# Designing a minibinder for a DUF7352 protein

The target is a DUF7352 domain-containing protein from Deinococcus sp. Leaf326.

Target sequence: MTPDPHHIQKYQLLVESSLAIPLSPQAEVIFVSITGPQHTPTIWVRVDRADLTPRVQRAFVLVRNGMPFPSSAQYRGTIAGPFRGPDGNFATRHVVEWPR

Starting binder: MIWILMIWIASLESEPPKFFRITKKDSKEDIAKKAASFINELVDDDEPMDYYAYIYPYDTDDEDKSKTFKLTGMTATEAIAAIGVLAAGVLANN

Modelled complex:
Amino acid sequence: MTPDPHHIQKYQLLVESSLAIPLSPQAEVIFVSITGPQHTPTIWVRVDRADLTPRVQRAFVLVRNGMPFPSSAQYRGTIAGPFRGPDGNFATRHVVEWPR
Amino acid sequence: MIWILMIWIASLESEPPKFFRITKKDSKEDIAKKAASFINELVDDDEPMDYYAYIYPYDTDDEDKSKTFKLTGMTATEAIAAIGVLAAGVLANN
Repeated sequence: MTPDPHHIQKYQLLVESSLAIPLSPQAEVIFVSITGPQHTPTIWVRVDRADLTPRVQRAFVLVRNGMPFPSSAQYRGTIAGPFRGPDGNFATRHVVEWPR
Repeated sequence: MIWILMIWIASLESEPPKFFRITKKDSKEDIAKKAASFINELVDDDEPMDYYAYIYPYDTDDEDKSKTFKLTGMTATEAIAAIGVLAAGVLANN
């Protein structure tokens, strides 16, 4: 039996918005960083092609130091700043998955 | 200068926060209208809730410029008005 392949997919986030992404509950965020010349916050998600679990809306929020969020929220990674780019500075953000 | 207003309806724990761009050109009424556009979609006016409002400048890590307000046991109308006043006050002092 051939093992089912995994894929890594990337999703761009919005700095001033909570983005809900339809993902399997089993999909795993494995990395967070900045991509492209616009310094776009991005998550990388490992997805199993054989995973037939129905997708759910998973909300990812970029949290700054001092920003409140629920204790049940899950930390996914930190995008360390500051970065100086063509559109100004990108401050440090922590990617937090909001509870469903 | 662009500031960000984050509103989190803490009593609705599963509801993600909403973010708004605000500037010193926005009156407290302009900001309250933005807050209303989020809160009134999710909260009945007769149900007291807890809220957080967090205001910060968009592109700096200077935590001394950010402010967090906890709004406890407020109706939607009360919270919306309070957020307008508080956010405008933060911008006026910076």

All structures and outcomes here are computed predictions, not measurements, and real binding may differ.

## The sheet and loops facing target E16 and R64

Problem: Binder F19, on strand 2, packs against target E16, S17, V61 and M67. Is F19->K a predicted upgrade or downgrade?

Solution: A downgrade. Lysine only grazes target V15 and L19, and binder I4 and M6 lose their packing too. The aromatic ring probably helps seat its neighbors.

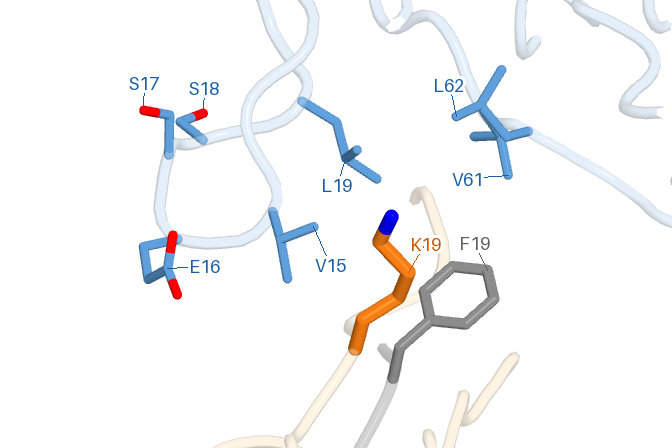
F19->K near target E16, S17 and V61, with the old side chain gray, the new one orange and target residues blue. Throughout, dashed lines are the polar contacts of just the one model drawn; the text follows the consensus of the predictions, so the two can differ.

Problem: Binder Y56, on strand 3, rests on target R64 and M67. Does the Y56->A candidate bind less or more avidly?

Solution: About equally, the prediction says. Alanine hardly reaches R64, but binder Y54 and Y58 pick up contacts there, perhaps compensating. The starting binder remains the current lead.

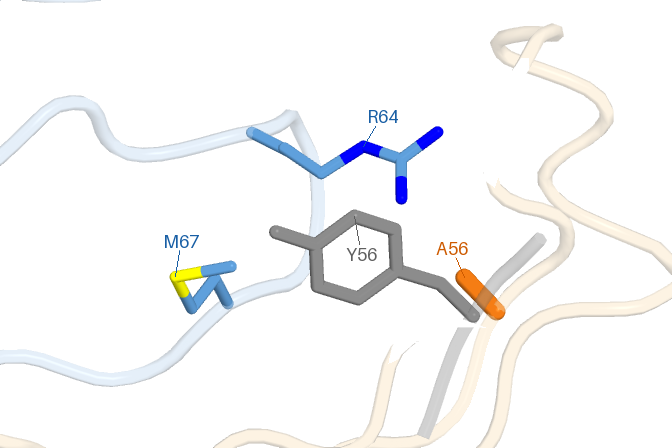
Y56->A beside target R64 and M67.

Problem: Binder loop residue D61 touches target A91. Which way does D61->Y shift affinity?

Solution: Neither way; predicted affinity holds. Tyrosine also reaches target P82, apparently to little benefit, and is not kept.

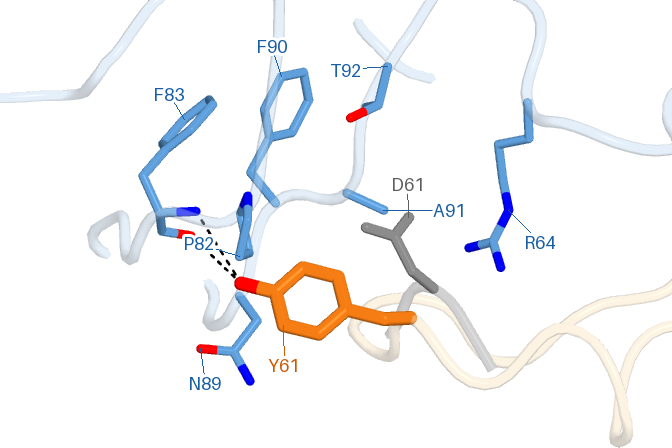
D61->Y near target P82 and A91.

Problem: Binder Y58, in a loop, leans on target E16. After Y58->K, how well does the design bind?

Solution: Probably better than before. Lysine forms a salt bridge with E16, and an opposite charge likely suits this acid better than a ring does. This candidate becomes the current lead.

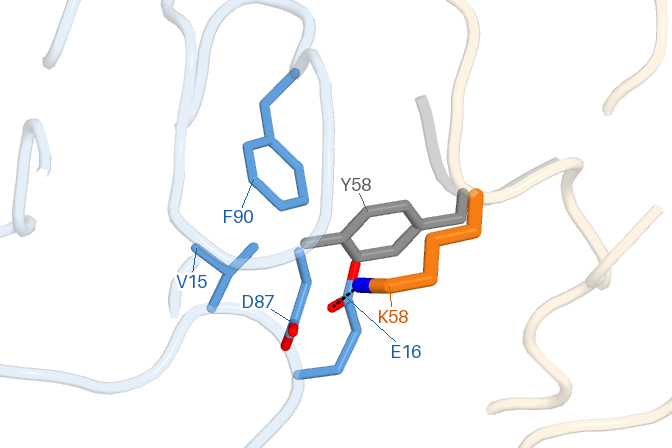
Y58->K beside target E16.

Problem: Binder loop residue S66 has no lasting contact with the target. Is S66->D an upgrade or a downgrade?

Solution: A predicted upgrade. Aspartate forms a salt bridge with target R64, which seems to put an idle position to work. The current lead now carries both K58 and D66.

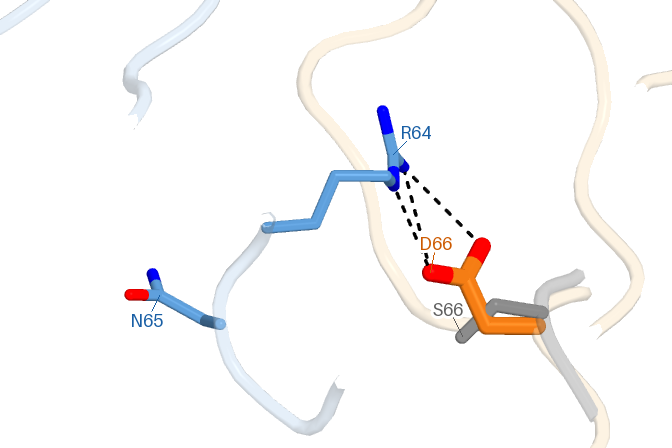
S66->D near target R64 and N65.

Problem: Binder I4, on strand 1, packs against target E16. Does I4->E bind less or more avidly than the current lead?

Solution: Less avidly, by prediction. The new glutamate sits close to E16, and binder F19 loses its contact with that residue. Repulsion between the acids is the likely cause.

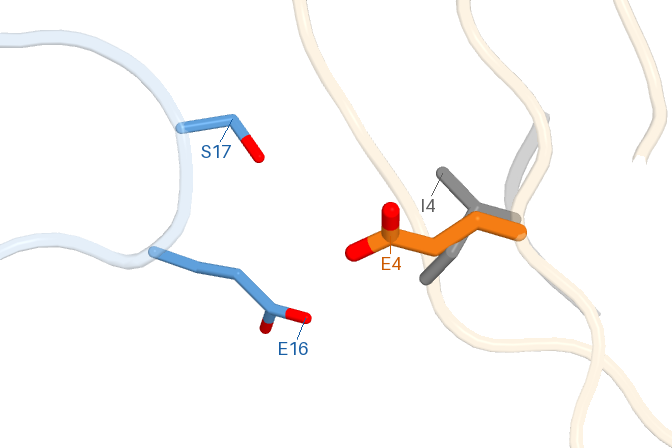
I4->E near target E16 and S17.

Problem: Binder Y54, on strand 3, covers target G66, M67 and P68 and hydrogen-bonds to the backbone of target N65. Predict how Y54->K shifts affinity.

Solution: Downward; affinity likely drops. Lysine keeps only the M67 contact. A flexible chain seems a poor replacement for a broad ring tipped with a hydroxyl.

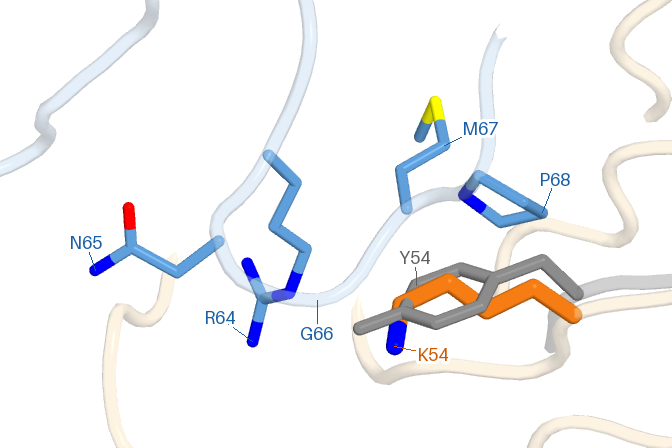
Y54->K against target N65, G66, M67 and P68.

Problem: Binder loop residue T60 makes a backbone hydrogen bond with target R64. How well does the T60->Q candidate bind?

Solution: Probably about as well as before. Glutamine merely brushes target R64, N89 and F90, so the lost bond appears dispensable. The current lead stands.

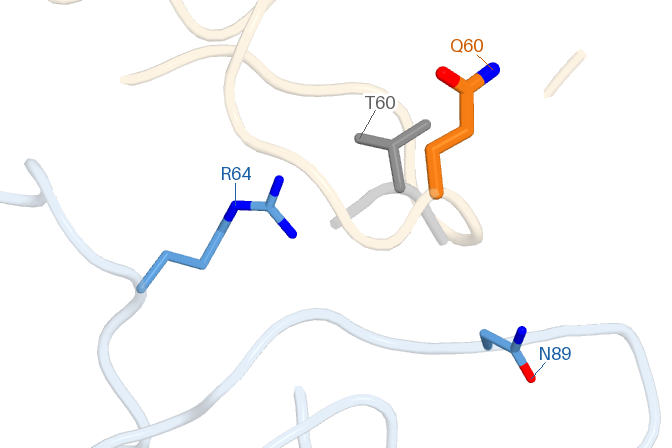
T60->Q near target R64 and N89.

## The loop at target W98, and the surface around R64

Problem: Binder loop residue P17 packs on target V61 and W98 and makes a backbone hydrogen bond with target S18. Is P17->F an upgrade or a downgrade?

Solution: A large predicted downgrade. Phenylalanine touches target S18, A59, V61 and W98, but the hydrogen bond disappears, and binder I4, M6 and S14 lose contacts. Compact, rigid proline may shape this loop in a way a bulky ring cannot.

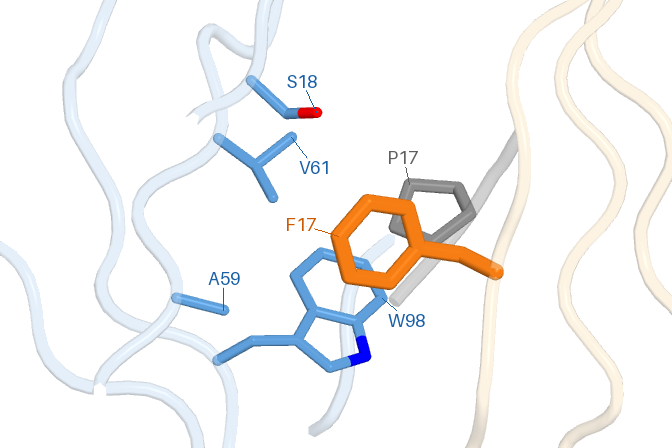
P17->F among target S18, A59, V61 and W98.

Problem: In the current lead, binder loop residue E13 only skims target P70, S72, W98 and P99. Does E13->D bind less or more avidly?

Solution: Equally avidly, as modelled. Aspartate packs on P70 and makes a backbone hydrogen bond with W98. Elsewhere, new salt bridges to target D87 may offset contacts lost by binder S14, T60 and D61. E13 stays.

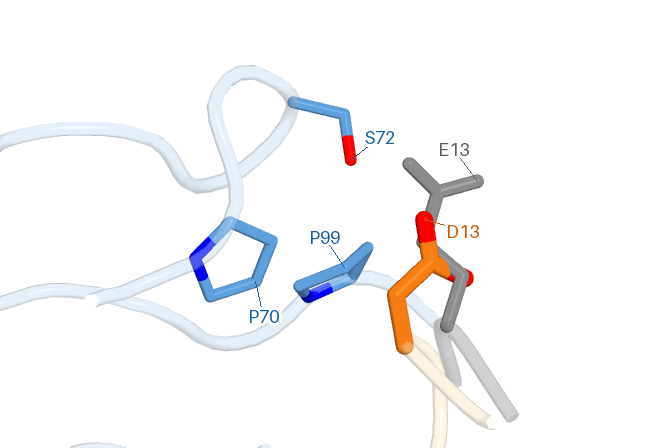
E13->D near target P70, S72 and P99.

Problem: Binder P16, in the same loop, lies against target S18 and W98. Where does P16->D send affinity?

Solution: Downward, in the prediction. Aspartate hydrogen-bonds to S18 but leaves W98, while binder S14 and P17 lose hydrogen bonds. Proline's nonpolar ring probably suits the tryptophan and steadies the loop.

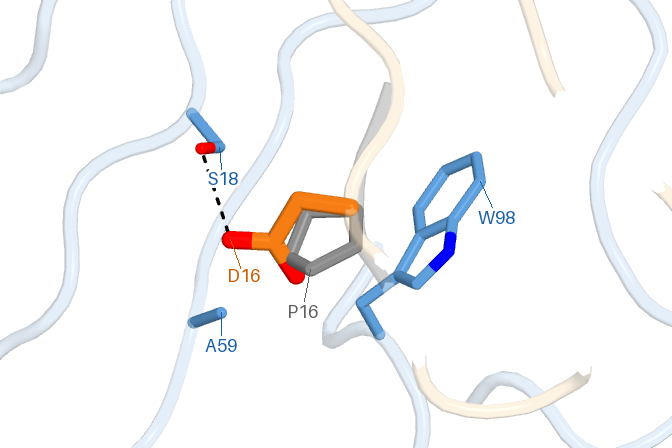
P16->D beside target S18 and W98.

Problem: Binder Y56 still rests on target R64 and M67. After Y56->L, how well does the design bind?

Solution: Probably less well. Leucine keeps only R64, the binder's D66 salt bridge and P17 hydrogen bond break, and binder D59 nears the like-charged target E16. Alanine also gave up M67 and was tolerated, albeit before K58 and D66 arrived, so these knock-on changes may matter more than the missing ring.

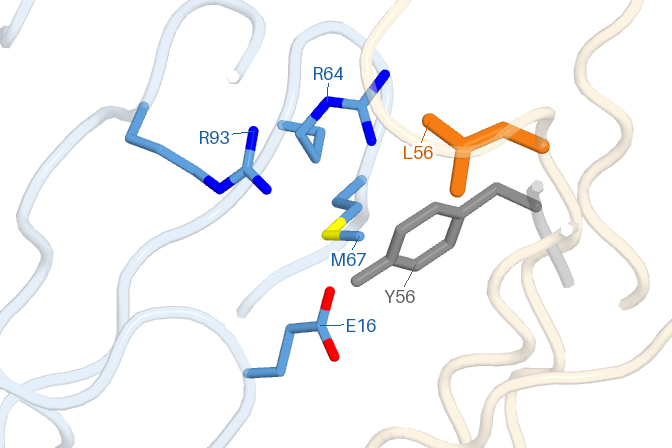
Y56->L near target R64 and M67.

Problem: Binder D66 forms a salt bridge with target R64. Is D66->W an upgrade or a downgrade?

Solution: An expected downgrade. Tryptophan packs on target R64 and N65, and binder D61 takes over the pairing with R64. As serine also trails aspartate, position 66 itself seems to favor negative charge.

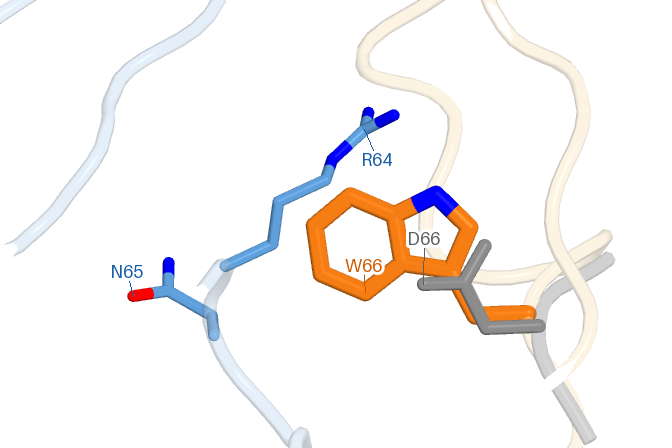
D66->W beside target R64 and N65.

Problem: Binder E13 sits loosely by target P70, S72, W98 and P99. Does E13->S bind less or more avidly?

Solution: About equally, by prediction, so it is not adopted. Serine is similarly detached, just grazing P70, W98 and P99. With aspartate also tolerated, this side chain probably contributes little.

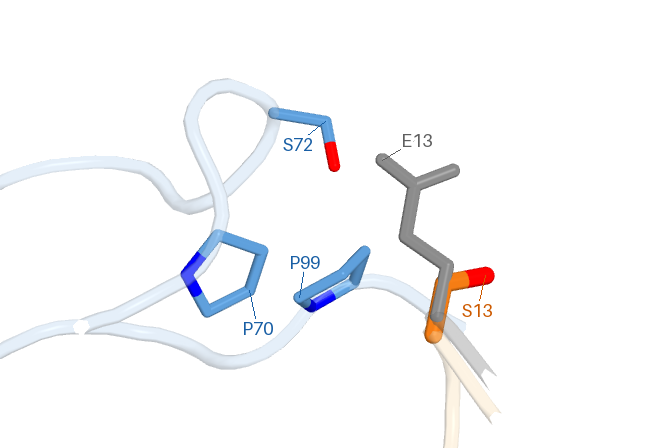
E13->S near target P70, S72 and P99.

## The sheet over target M67, and the edge at R100

Problem: Binder F19 spans target E16, S17, V61 and M67. Predict how F19->R shifts affinity.

Solution: Steeply downward, in the model. Arginine hydrogen-bonds to the backbone of target L13 and L14 and packs on target V15 and L19. The binder shifts position, pulling its I4 and M6 from their original partners. The new bonds apparently cannot replace the ring's fit.

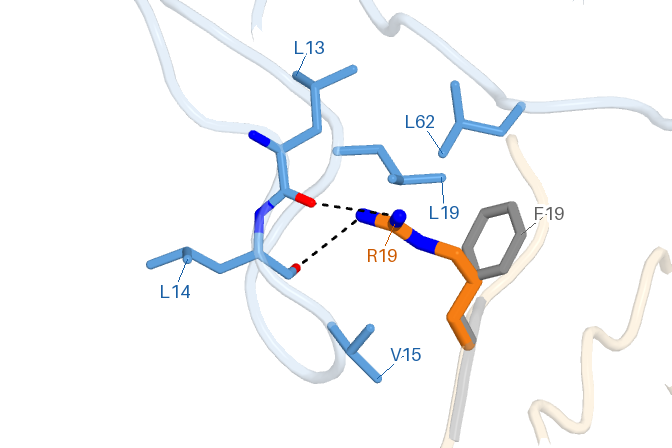
F19->R near target L13, L14, V15 and L19, with the old binder overlaid on the new pose.

Problem: Take binder F19 again, with the same target partners. How well does F19->N bind?

Solution: Probably far less well. Asparagine hydrogen-bonds to the backbone of target V15 but abandons the old packing, and binder I4, M6 and P17 lose contacts. Even without a charge, a small polar side chain seems ill suited to V61 and M67.

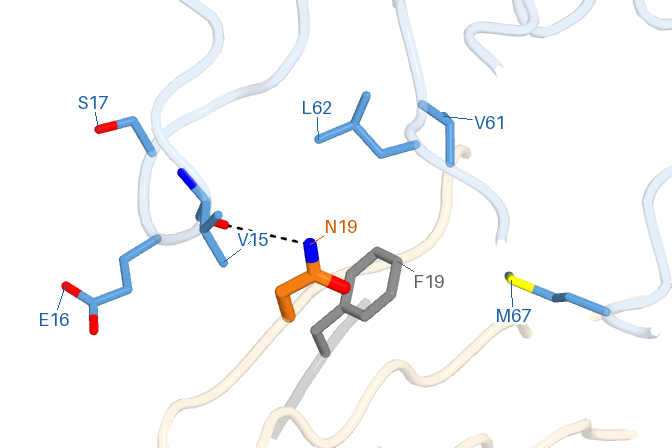
F19->N near target V15, V61 and M67.

Problem: Binder Y54 lies along target N65 through P68. Is Y54->D an upgrade or a downgrade?

Solution: A predicted downgrade. Aspartate gains a salt bridge with target R64, but the tyrosine's contacts vanish, as does the bridge from binder K58 to target E16. Both charges fall short here, suggesting that ring coverage matters more.

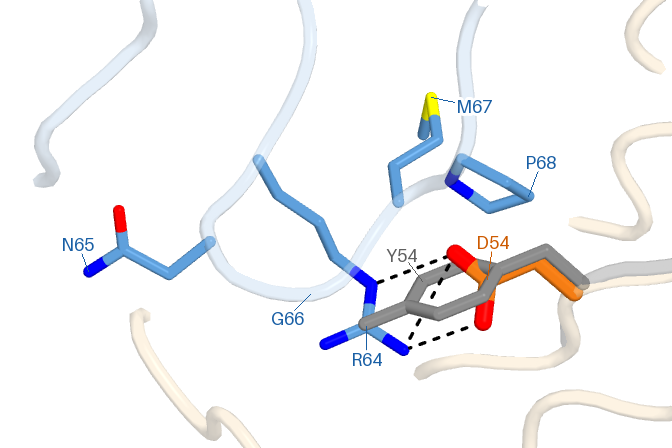
Y54->D near target R64, N65, M67 and P68.

Problem: Binder F19 meets both the polar target E16 and S17 and the nonpolar V61 and M67. Does F19->I bind less or more avidly?

Solution: Much less avidly, as computed. Isoleucine scarcely reaches E16, and binder M6, P16 and Y54 lose some packing. Hydrophobicity alone seems insufficient; the site probably needs the ring's reach and flat shape.

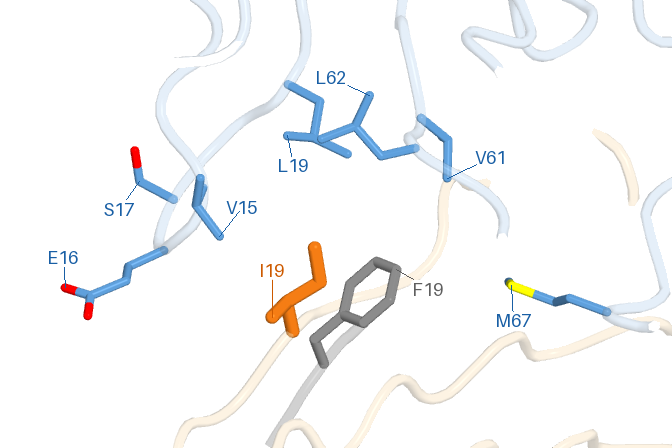
F19->I near target E16, V61 and M67.

Problem: Binder loop residue S14 touches target R100 and hydrogen-bonds to its backbone. Which way does S14->N move affinity?

Solution: Neither; affinity is likely unchanged. Asparagine keeps both interactions and adds target P99, suggesting that either small polar residue serves. The current lead keeps serine.

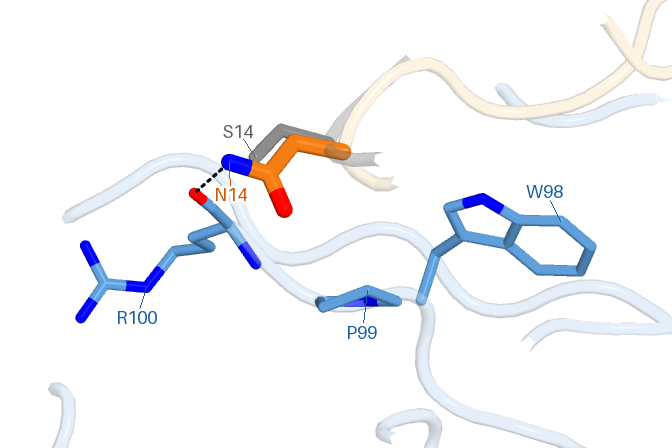
S14->N beside target P99 and R100.

## What this target wants

The best design carries Y58->K and S66->D. It is predicted to bind far better than the starting binder, with a confidently modelled interface.

Final binder: MIWILMIWIASLESEPPKFFRITKKDSKEDIAKKAASFINELVDDDEPMDYYAYIYPKDTDDEDKDKTFKLTGMTATEAIAAIGVLAAGVLANN

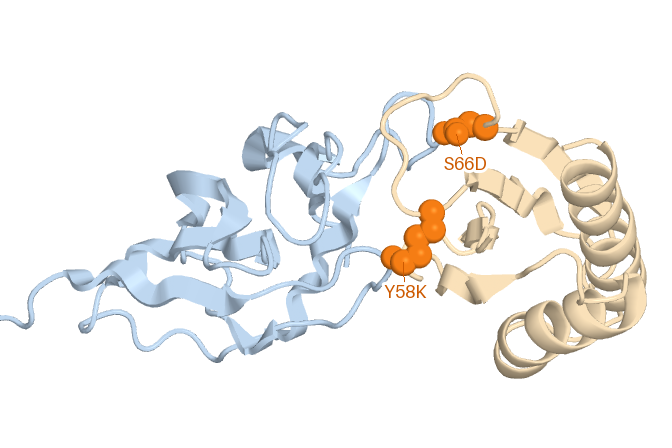
The final complex, with the target pale blue, the binder pale orange and the changed side chains as orange spheres.

The predictions favor a core of rings. Binder F19 belongs against target V61 and M67, where every replacement tried is costly, and binder Y54 belongs over target N65 through P68. The binder prolines P16 and P17 suit target W98. Binder M6, W8 and Y52 also pack around target P68, though they remain untested.

Around that core, the predictions favor complementary charge: lysine at binder 58 for target E16, and aspartate at binder 66 for target R64. Binder positions 13, 14, 60 and 61 tolerate the substitutions tried, while 56 accepts alanine in the starting binder but not leucine later.

The modelled results argue against an acid at binder 4 beside target E16, bulk at binder 17, and trading away ring packing or the D66 pairing just to gain a contact elsewhere.